The binder covered a largely hydrophobic stretch of a protein-serine/threonine phosphatase from Rhabditida, where several strands and their neighboring loops offered both nonpolar side chains and backbone groups for hydrogen bonding. It was a 66-residue minibinder with two strands and two helices. All structures and binding effects described here were computed, not measured in a laboratory.

Target sequence: MDVFNCMPFAAIIGGKIFCTHGGLSPNLSNWNQIRRIRRPVDPPNPSTAIDLLWSDPERGIQGWKPNTRGVSYVFGADVVGTFCYQMDIDLIARAHQVVQDGYEFFANRKLVTIFSAPHYCGEFDNAAAVMTVDENLLCSFDVLRSTTNPIAISSN

Starting binder: SINLEVFMGDKVQKFSHKGSLSVELIFFLIELLDKGIKDFENIEKDFEKAAKEFEKEEKEFQKLFQ

In silico complex, binder last:
Amino acid sequence: MDVFNCMPFAAIIGGKIFCTHGGLSPNLSNWNQIRRIRRPVDPPNPSTAIDLLWSDPERGIQGWKPNTRGVSYVFGADVVGTFCYQMDIDLIARAHQVVQDGYEFFANRKLVTIFSAPHYCGEFDNAAAVMTVDENLLCSFDVLRSTTNPIAISSN
Amino acid sequence: SINLEVFMGDKVQKFSHKGSLSVELIFFLIELLDKGIKDFENIEKDFEKAAKEFEKEEKEFQKLFQ
């Protein structure tokens, strides 16, 4: 069995910030649905697991649409709003997409895409960002821009 | 302190972290655990060790951008 098939899926910070790699799933409406994802897994399509890894936010749509990645979905701001209300979440933090300024908000600041340089060093020349959460759950961003060739790190 | 819940399939680990944390540490920890490097039985101790390691890597990374 290949160890890269083991998949931690998500985290919740302070009960209010939901962290995942990709995004939301149409099959995720309570926390027990994450607990039922077996490890190690090569997630079937469709599944909650594949959506957590592969879905993306998209401007200008309502609901869910097939993702041009060929797997999972894209979701609109309405989906984000419903999820945050239903699950009592203030912010969704995710990665999965390169964004020019290191971070980019979506859905009236209810979702943020963060390009984390330690995971993508050496592949892109856009800015990177670090989002820091303090003990009061206040979020801040430090934006880092390349002045030299980045050093590659092993991560995927 | 900040309370954390980490979902690893049918296991949920709950622990506290003193001080501020970067969200990228969560992504780093998830990837580290995904590669099978850490034992899940004492994730809080492994998290704090990983936090020190991530801080070292972040400082090295910032030298490339500063």
């Amino acid at each position: 069995m290949d160890v890269f098939n083991c998949m931690p899926f998500a985290a919740i910070i302070g009960g209010k910030i939901f962290c995942t790699h990709g995004g939301l799933s149409p099959n995720l409406s309570n926390w027990n649905q994450i607990r039922r994802i077996r490890r190690p897994v090569d997630p079937p399509n469709p599944s909650t697991a594949i959506d957590l890894l592969w879905s993306d936010p998209e401007r200008g749509i309502q609901g869910w649409k097939p993702n041009t990645r060929g797997v999972s979905y894209v979701f609109g701001a309405d989906v984000v709003g419903t999820f945050c209300y239903q699950m009592d979440i203030d912010l969704i933090a995710r990665a999965h997409q390169v964004v020019q300024d290191g971070y980019e908000f979506f859905a009236n600041r209810k979702l943020v895409t963060i390009f984390s340089a330690p995971h993508y060093c050496g592949e892109f020349d856009n800015a990177a960002a670090v989002m820091t959460v303090d003990e009061n759950l206040l979020c801040s961003f430090d934006v880092l821009r390349s002045t030299t060739n980045p050093i590659a790190i092993s991560s995927n | 302190s900040i309370n954390l819940e980490v979902f690893m399939g049918d296991k949920v680990q709950k622990f506290s972290h003193k001080g501020s944390l970067s969200v990228e540490l969560i992504f780093f920890l998830i990837e580290l655990l995904d590669k099978g490097i850490k034992d899940f039985e004492n994730i809080e101790k492994d998290f704090e060790k990983a936090a020190k390691e991530f801080e070292k890597e972040e400082k090295e990374f910032q030298k490339l951008f500063q």

At the outset, the binder's first strand paired with the target's backbone at F9, A10, I12 and G14. Its first helix ran across target P8, R94, I114 and M131, and its second reached L144. Each round tested one or more swaps on the best design so far, the incumbent.

Round 1 tried I30F, in the binder's first helix, and modelling placed it above the incumbent. The isoleucine had rested on target P8, whereas the phenylalanine reached A10 and A11, and binder I26 and F27 picked up target C19 and A95. Alanines leave room above a strand, which the broad ring probably filled. The swap was kept.

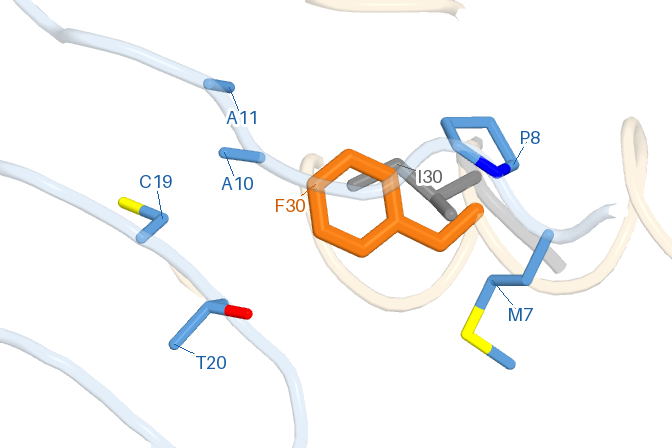
I30F beside target P8, A10 and A11, with the old side chain gray, the new one orange and target residues blue. Only one of the repeated predictions is pictured each time, with dashes for its possible hydrogen bonds; the discussion ignores those that don't recur across predictions.

In round 2, F30E produced much looser predicted binding. With glutamate replacing the ring on target A10 and A11, no reliable pose emerged. Burying a carboxylate against methyl groups would cost it its water and offer no partner in return, a likely reason for rejection.

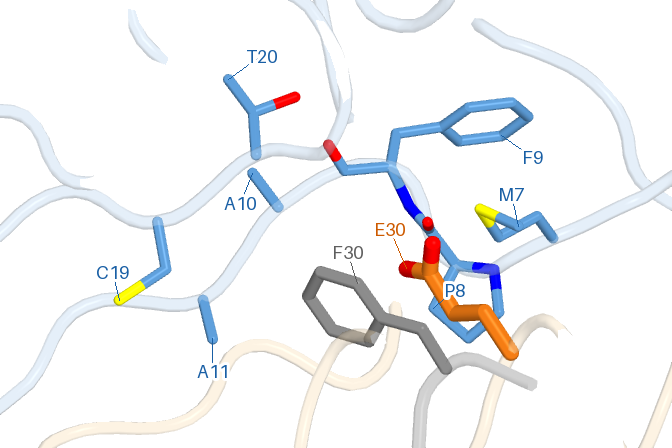
F30E laid onto the earlier design's pose, near target P8, A10 and A11.

Round 3 combined S1Q, at the binder's N-terminus, with E24N in the first helix, and the pair strengthened the predicted association. Position 1 kept its backbone hydrogen bond to target E135. Like the glutamate, N24 touched target V130 and bonded to the backbone of M131, but it added hydrogen bonds to S116 and the backbone of A129. An amide both donates and accepts, which may suit this polar niche, although neither swap was tested alone. Both were carried forward.

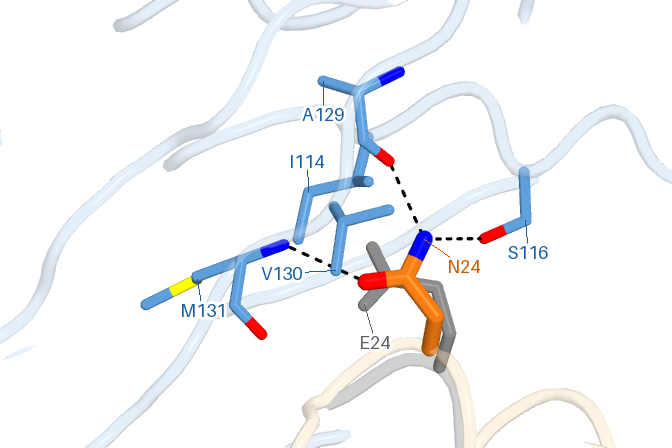
E24N among target S116, A129, V130 and M131.

As for N24Y, in round 4, the binder was predicted to bind far worse. The model could not place it with confidence. A tyrosine was probably too bulky to reproduce the short amide's bonds to target S116, A129 and M131, and N24 stayed.

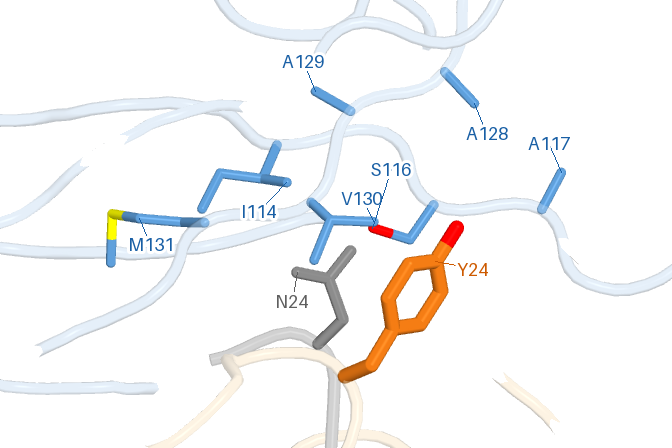
N24Y with target S116, A129 and M131.

For round 5's F30L variant, expected binding was weaker than the incumbent's. In this comparison the phenylalanine spanned target F9, A10, A11, C19 and T20, while leucine reached only P8 and A10. Being hydrophobic was apparently not enough without the ring's breadth, so F30 remained.

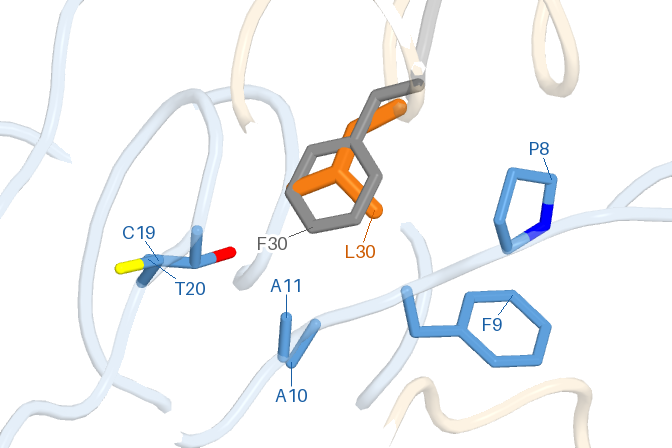
F30L near target P8, A10, A11, C19 and T20.

Introducing L33I into the first helix in round 6 greatly raised the predicted affinity. The side chain moved from target F9 to P8. Binder M8 likewise left F9 for C6 and P8, binder F7 gained backbone pairing with F9, and binder K11 no longer sat near the like charge of target R39. Isoleucine branches closer to the backbone than leucine, and that shape may have seated this region better. The variant became the incumbent.

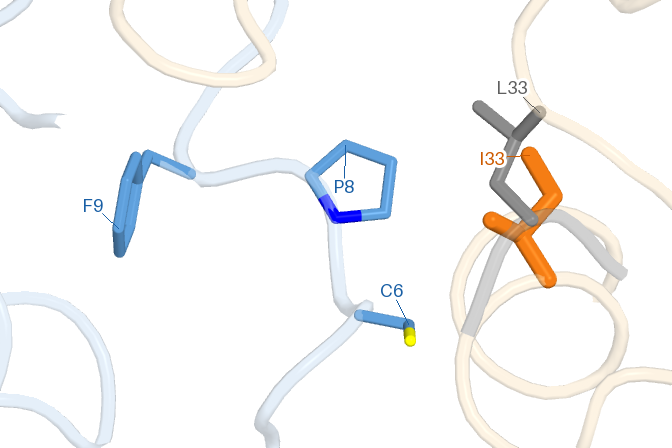
L33I beside target C6, P8 and F9.

Round 7 paired D34E in the first helix with F65Y near the end of the second, and modelling put the result far below the incumbent. D34 had hydrogen-bonded to the backbone of target C6 and M7; the longer glutamate merely leaned on V3 and M7. Y65 reached target C121 and S146, where phenylalanine had made no lasting contact. The lost bonds may have outweighed that gain, but this round could not separate the swaps. Both were dropped.

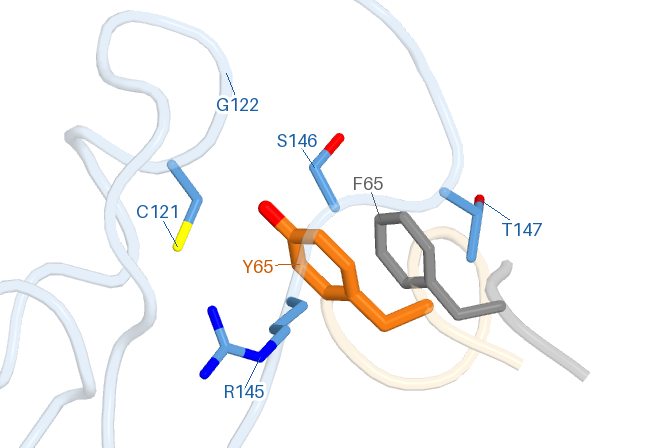
F65Y near target C121 and S146, with the old binder laid onto the new pose.

In round 8, two loop swaps, G9T and L21M, produced much looser predicted binding. Glycine had only grazed the target, while threonine bonded to the backbone of M7 and touched F9, R38 and R39. The methionine kept leucine's contacts with target I13 and V133. However, the pose shifted, and binder D10 lost its backbone bond to target R35. The loop may have needed glycine's flexibility, though either swap could have been responsible. Neither was kept.

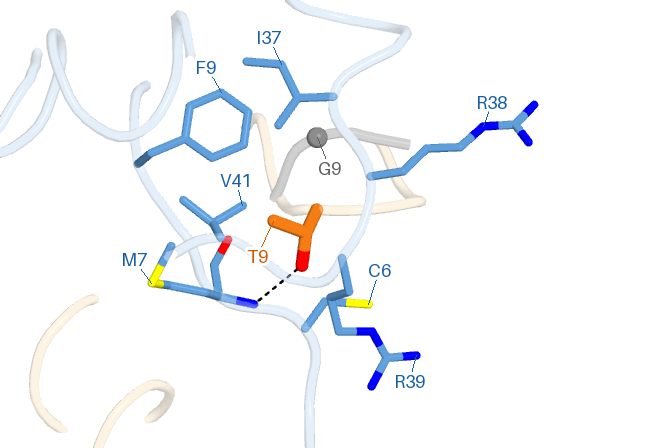
G9T with target M7, F9, R38 and R39.

Round 9's L4F, in the first strand, greatly weakened the predicted association. Leucine had scarcely met target I12, and the ring now lay against I13. Elsewhere, binder F27 lost target T20 and A93, and binder F40 lost P8. Making room for the ring may have disturbed better packing, although the contacts left the size of the drop unexplained. L4 stayed.

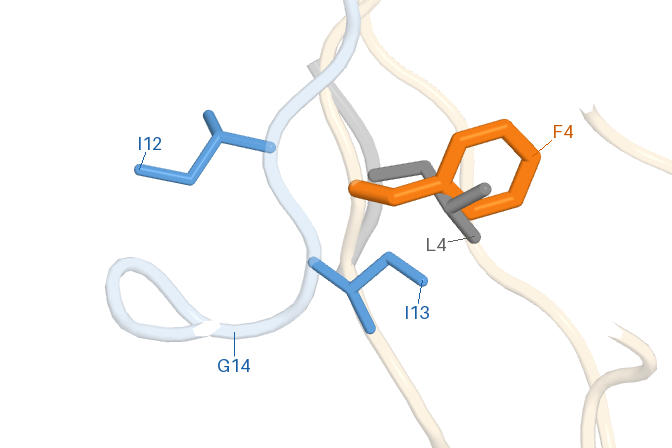
L4F beside target I12, I13 and G14.

With S22Y and F27L, just before and within the first helix, round 10's binder was predicted to bind far worse. Y22 settled on target V130, which serine had only brushed. F27 had covered target C19, T20, A93 and R94, whereas leucine touched R94, A95 and I114 in a shifted pose. The smaller side chain plausibly filled this site less well, but the tyrosine could also have moved the binder. The pair was discarded.

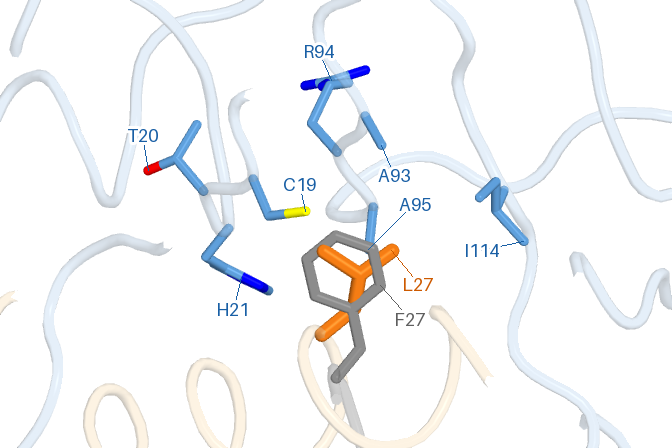
F27L among target C19, T20, A93, R94 and I114.

For round 11's L21I and F54V, expected binding was much weaker than the incumbent's. Isoleucine preserved the packing on target I13 and the backbone bond to V133. In the second helix, F54 had reached target V130, but valine made no consistent contact. Lost reach was a plausible cause, though the swaps were not separated, and neither went forward.

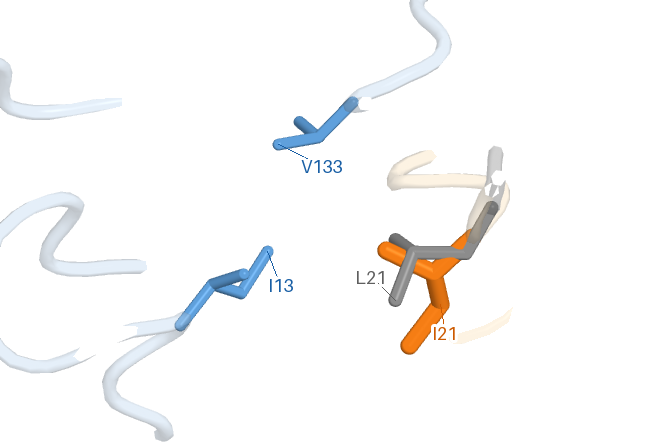
L21I beside target I13 and V133.

Introducing F30N in round 12 sharply lowered the predicted affinity. The incumbent's ring lay on target M7, P8 and A10; asparagine touched only F9, and the pose moved. Consistent with the earlier swaps here, a small polar group seemed a poor cover for this nonpolar patch. F30 was retained.

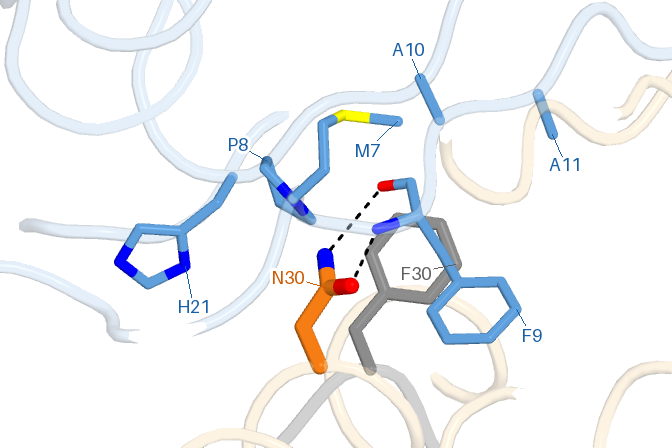
F30N near target M7, P8, F9 and A10.

Round 13 tested D34E alone, and modelling placed it far below the incumbent. Aspartate's packing on target F4 and M7 and its bonds to the C6 and M7 backbone gave way to glancing contact with F4 and N5. With charge unchanged, the extra methylene probably carried the carboxylate past its partners. This swap alone could have accounted for round 7, leaving the effect of F65Y unknown. D34 stayed.

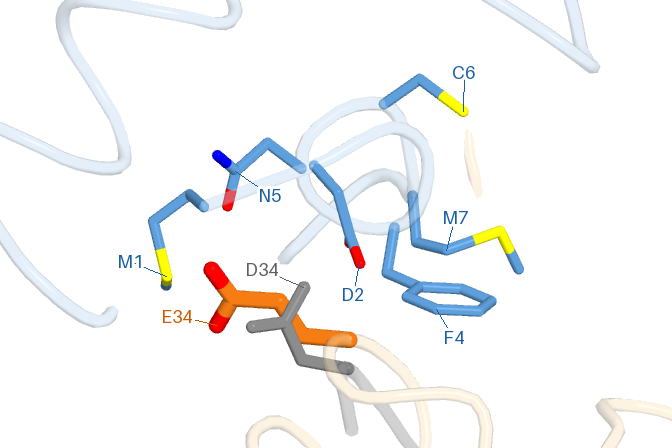
D34E with target F4, N5, C6 and M7.

In round 14, V23A at the start of the first helix produced looser predicted binding. Alanine kept valine's backbone bond and packing with target M131 but no longer reached I114. Removing two methyl groups presumably left a gap, and valine was retained.

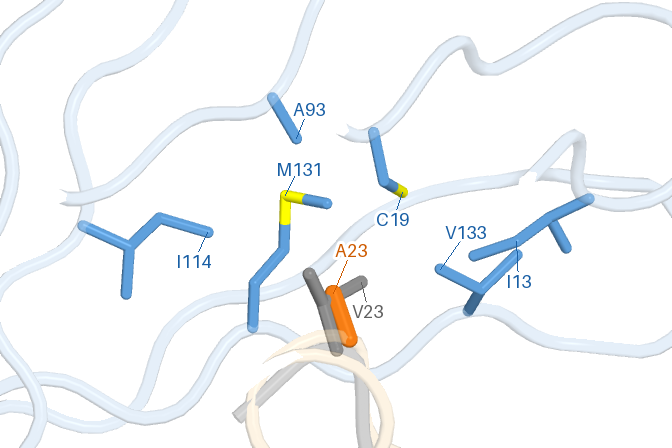
V23A near target I114 and M131.

Round 15 combined E31K and I33L in the first helix, which greatly weakened the predicted association. Position 31 stayed peripheral, grazing target H119 instead of M7 and H21. Leucine lost isoleucine's hold on target P8, and the pose shifted. Since I33L reversed round 6's gain, it was the likelier cause, though the charge reversal may have contributed. Both were rejected.

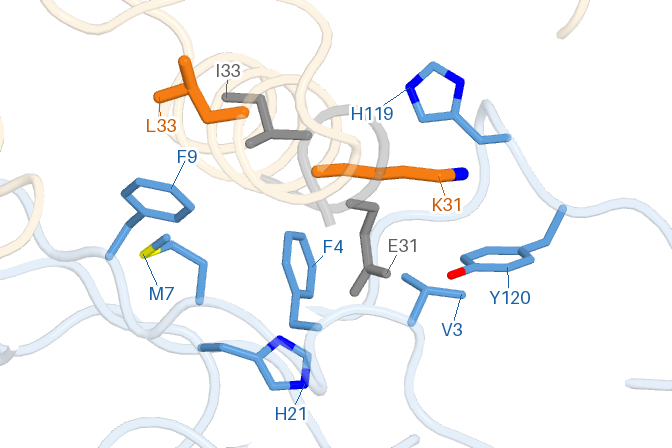
I33L and E31K near target M7, F9, H21 and H119.

As for F27K, in round 16, the binder was predicted to bind far worse. The ring had sat against target C19, T20, A93 and R94, and the lysine variant had no dependable pose. A flexible, positively charged chain was probably ill suited to a partly buried site beside an arginine. F27 remained.

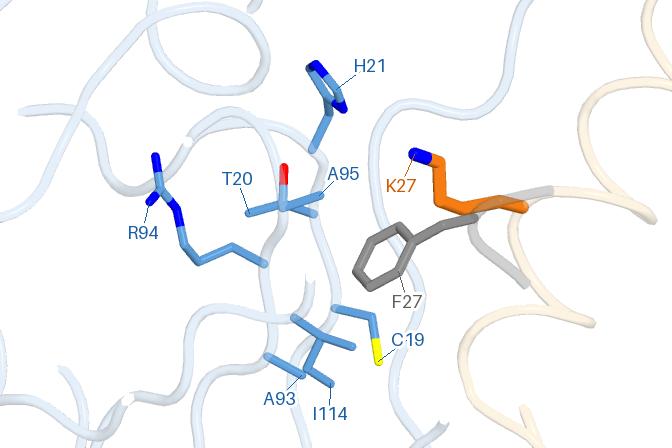
F27K among target C19, T20, A93 and R94.

For round 17's G19S, in the loop before the first helix, expected binding was much weaker than the incumbent's. Glycine's backbone had hydrogen-bonded to target E135, which serine hardly touched. Binder F54 also lost target V130, while binder E31 gained a bond to H119. Glycine can adopt backbone angles that strain other residues, which may have been what presented the loop to E135. The swap was dropped.

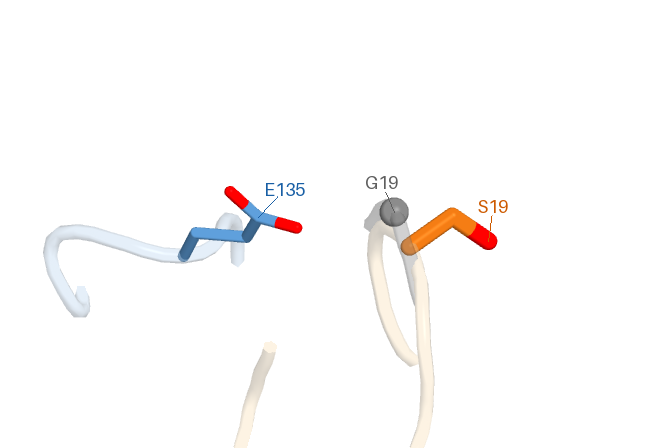
G19S beside target E135.

Introducing F30I and E31P in round 18 sharply lowered the predicted affinity. No trustworthy pose remained to compare with the ring's packing on target M7, P8 and A10 or the glutamate's light touch on M7 and H21. Isoleucine had already fared worse than phenylalanine here, and proline, lacking a backbone NH, may also have disrupted the helix. Neither was kept.

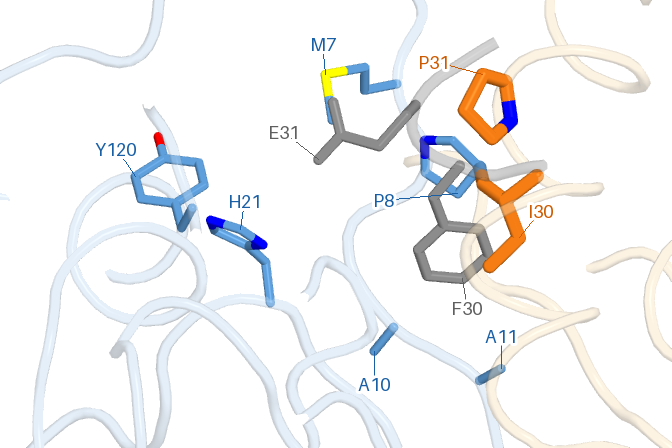
F30I and E31P near target M7, P8, A10 and H21.

The best design overall was therefore round 6's, carrying S1Q, E24N, I30F and L33I. It was predicted to bind far better than the start, with a confidently modelled interface.

Final binder: QINLEVFMGDKVQKFSHKGSLSVNLIFFLFELIDKGIKDFENIEKDFEKAAKEFEKEEKEFQKLFQ

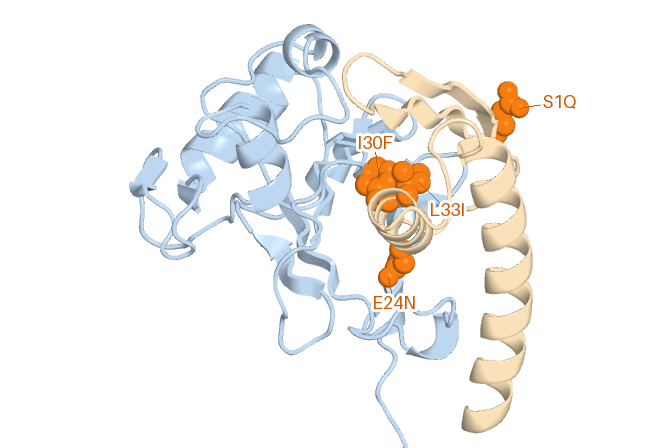
The whole final complex, with the target pale blue, the binder pale orange and side chains that differ from the start as orange spheres.

For this target, the predictions favored a first helix with closely fitted nonpolar side chains: valine at binder position 23 against target I114 and M131, phenylalanine at 27 against C19, T20, A93 and R94, phenylalanine at 30 over M7, P8 and A10, and isoleucine at 33 on P8. Short polar residues flanked them, with aspartate at 34 bonding to the target's C6 and M7 backbone and asparagine at 24, adopted alongside S1Q, bonding to S116, A129 and M131. Glycine at binder position 19 was favored beside target E135. The first strand's backbone pairing and binder F7's packing completed the modelled interface, although F7 was never varied.

The predictions disfavored charge at binder positions 27 and 30, smaller side chains at 23 and 30, aromatic bulk at 4 and 24, and extra length at 34. New contacts were often outweighed when established packing or hydrogen bonds were lost along the way.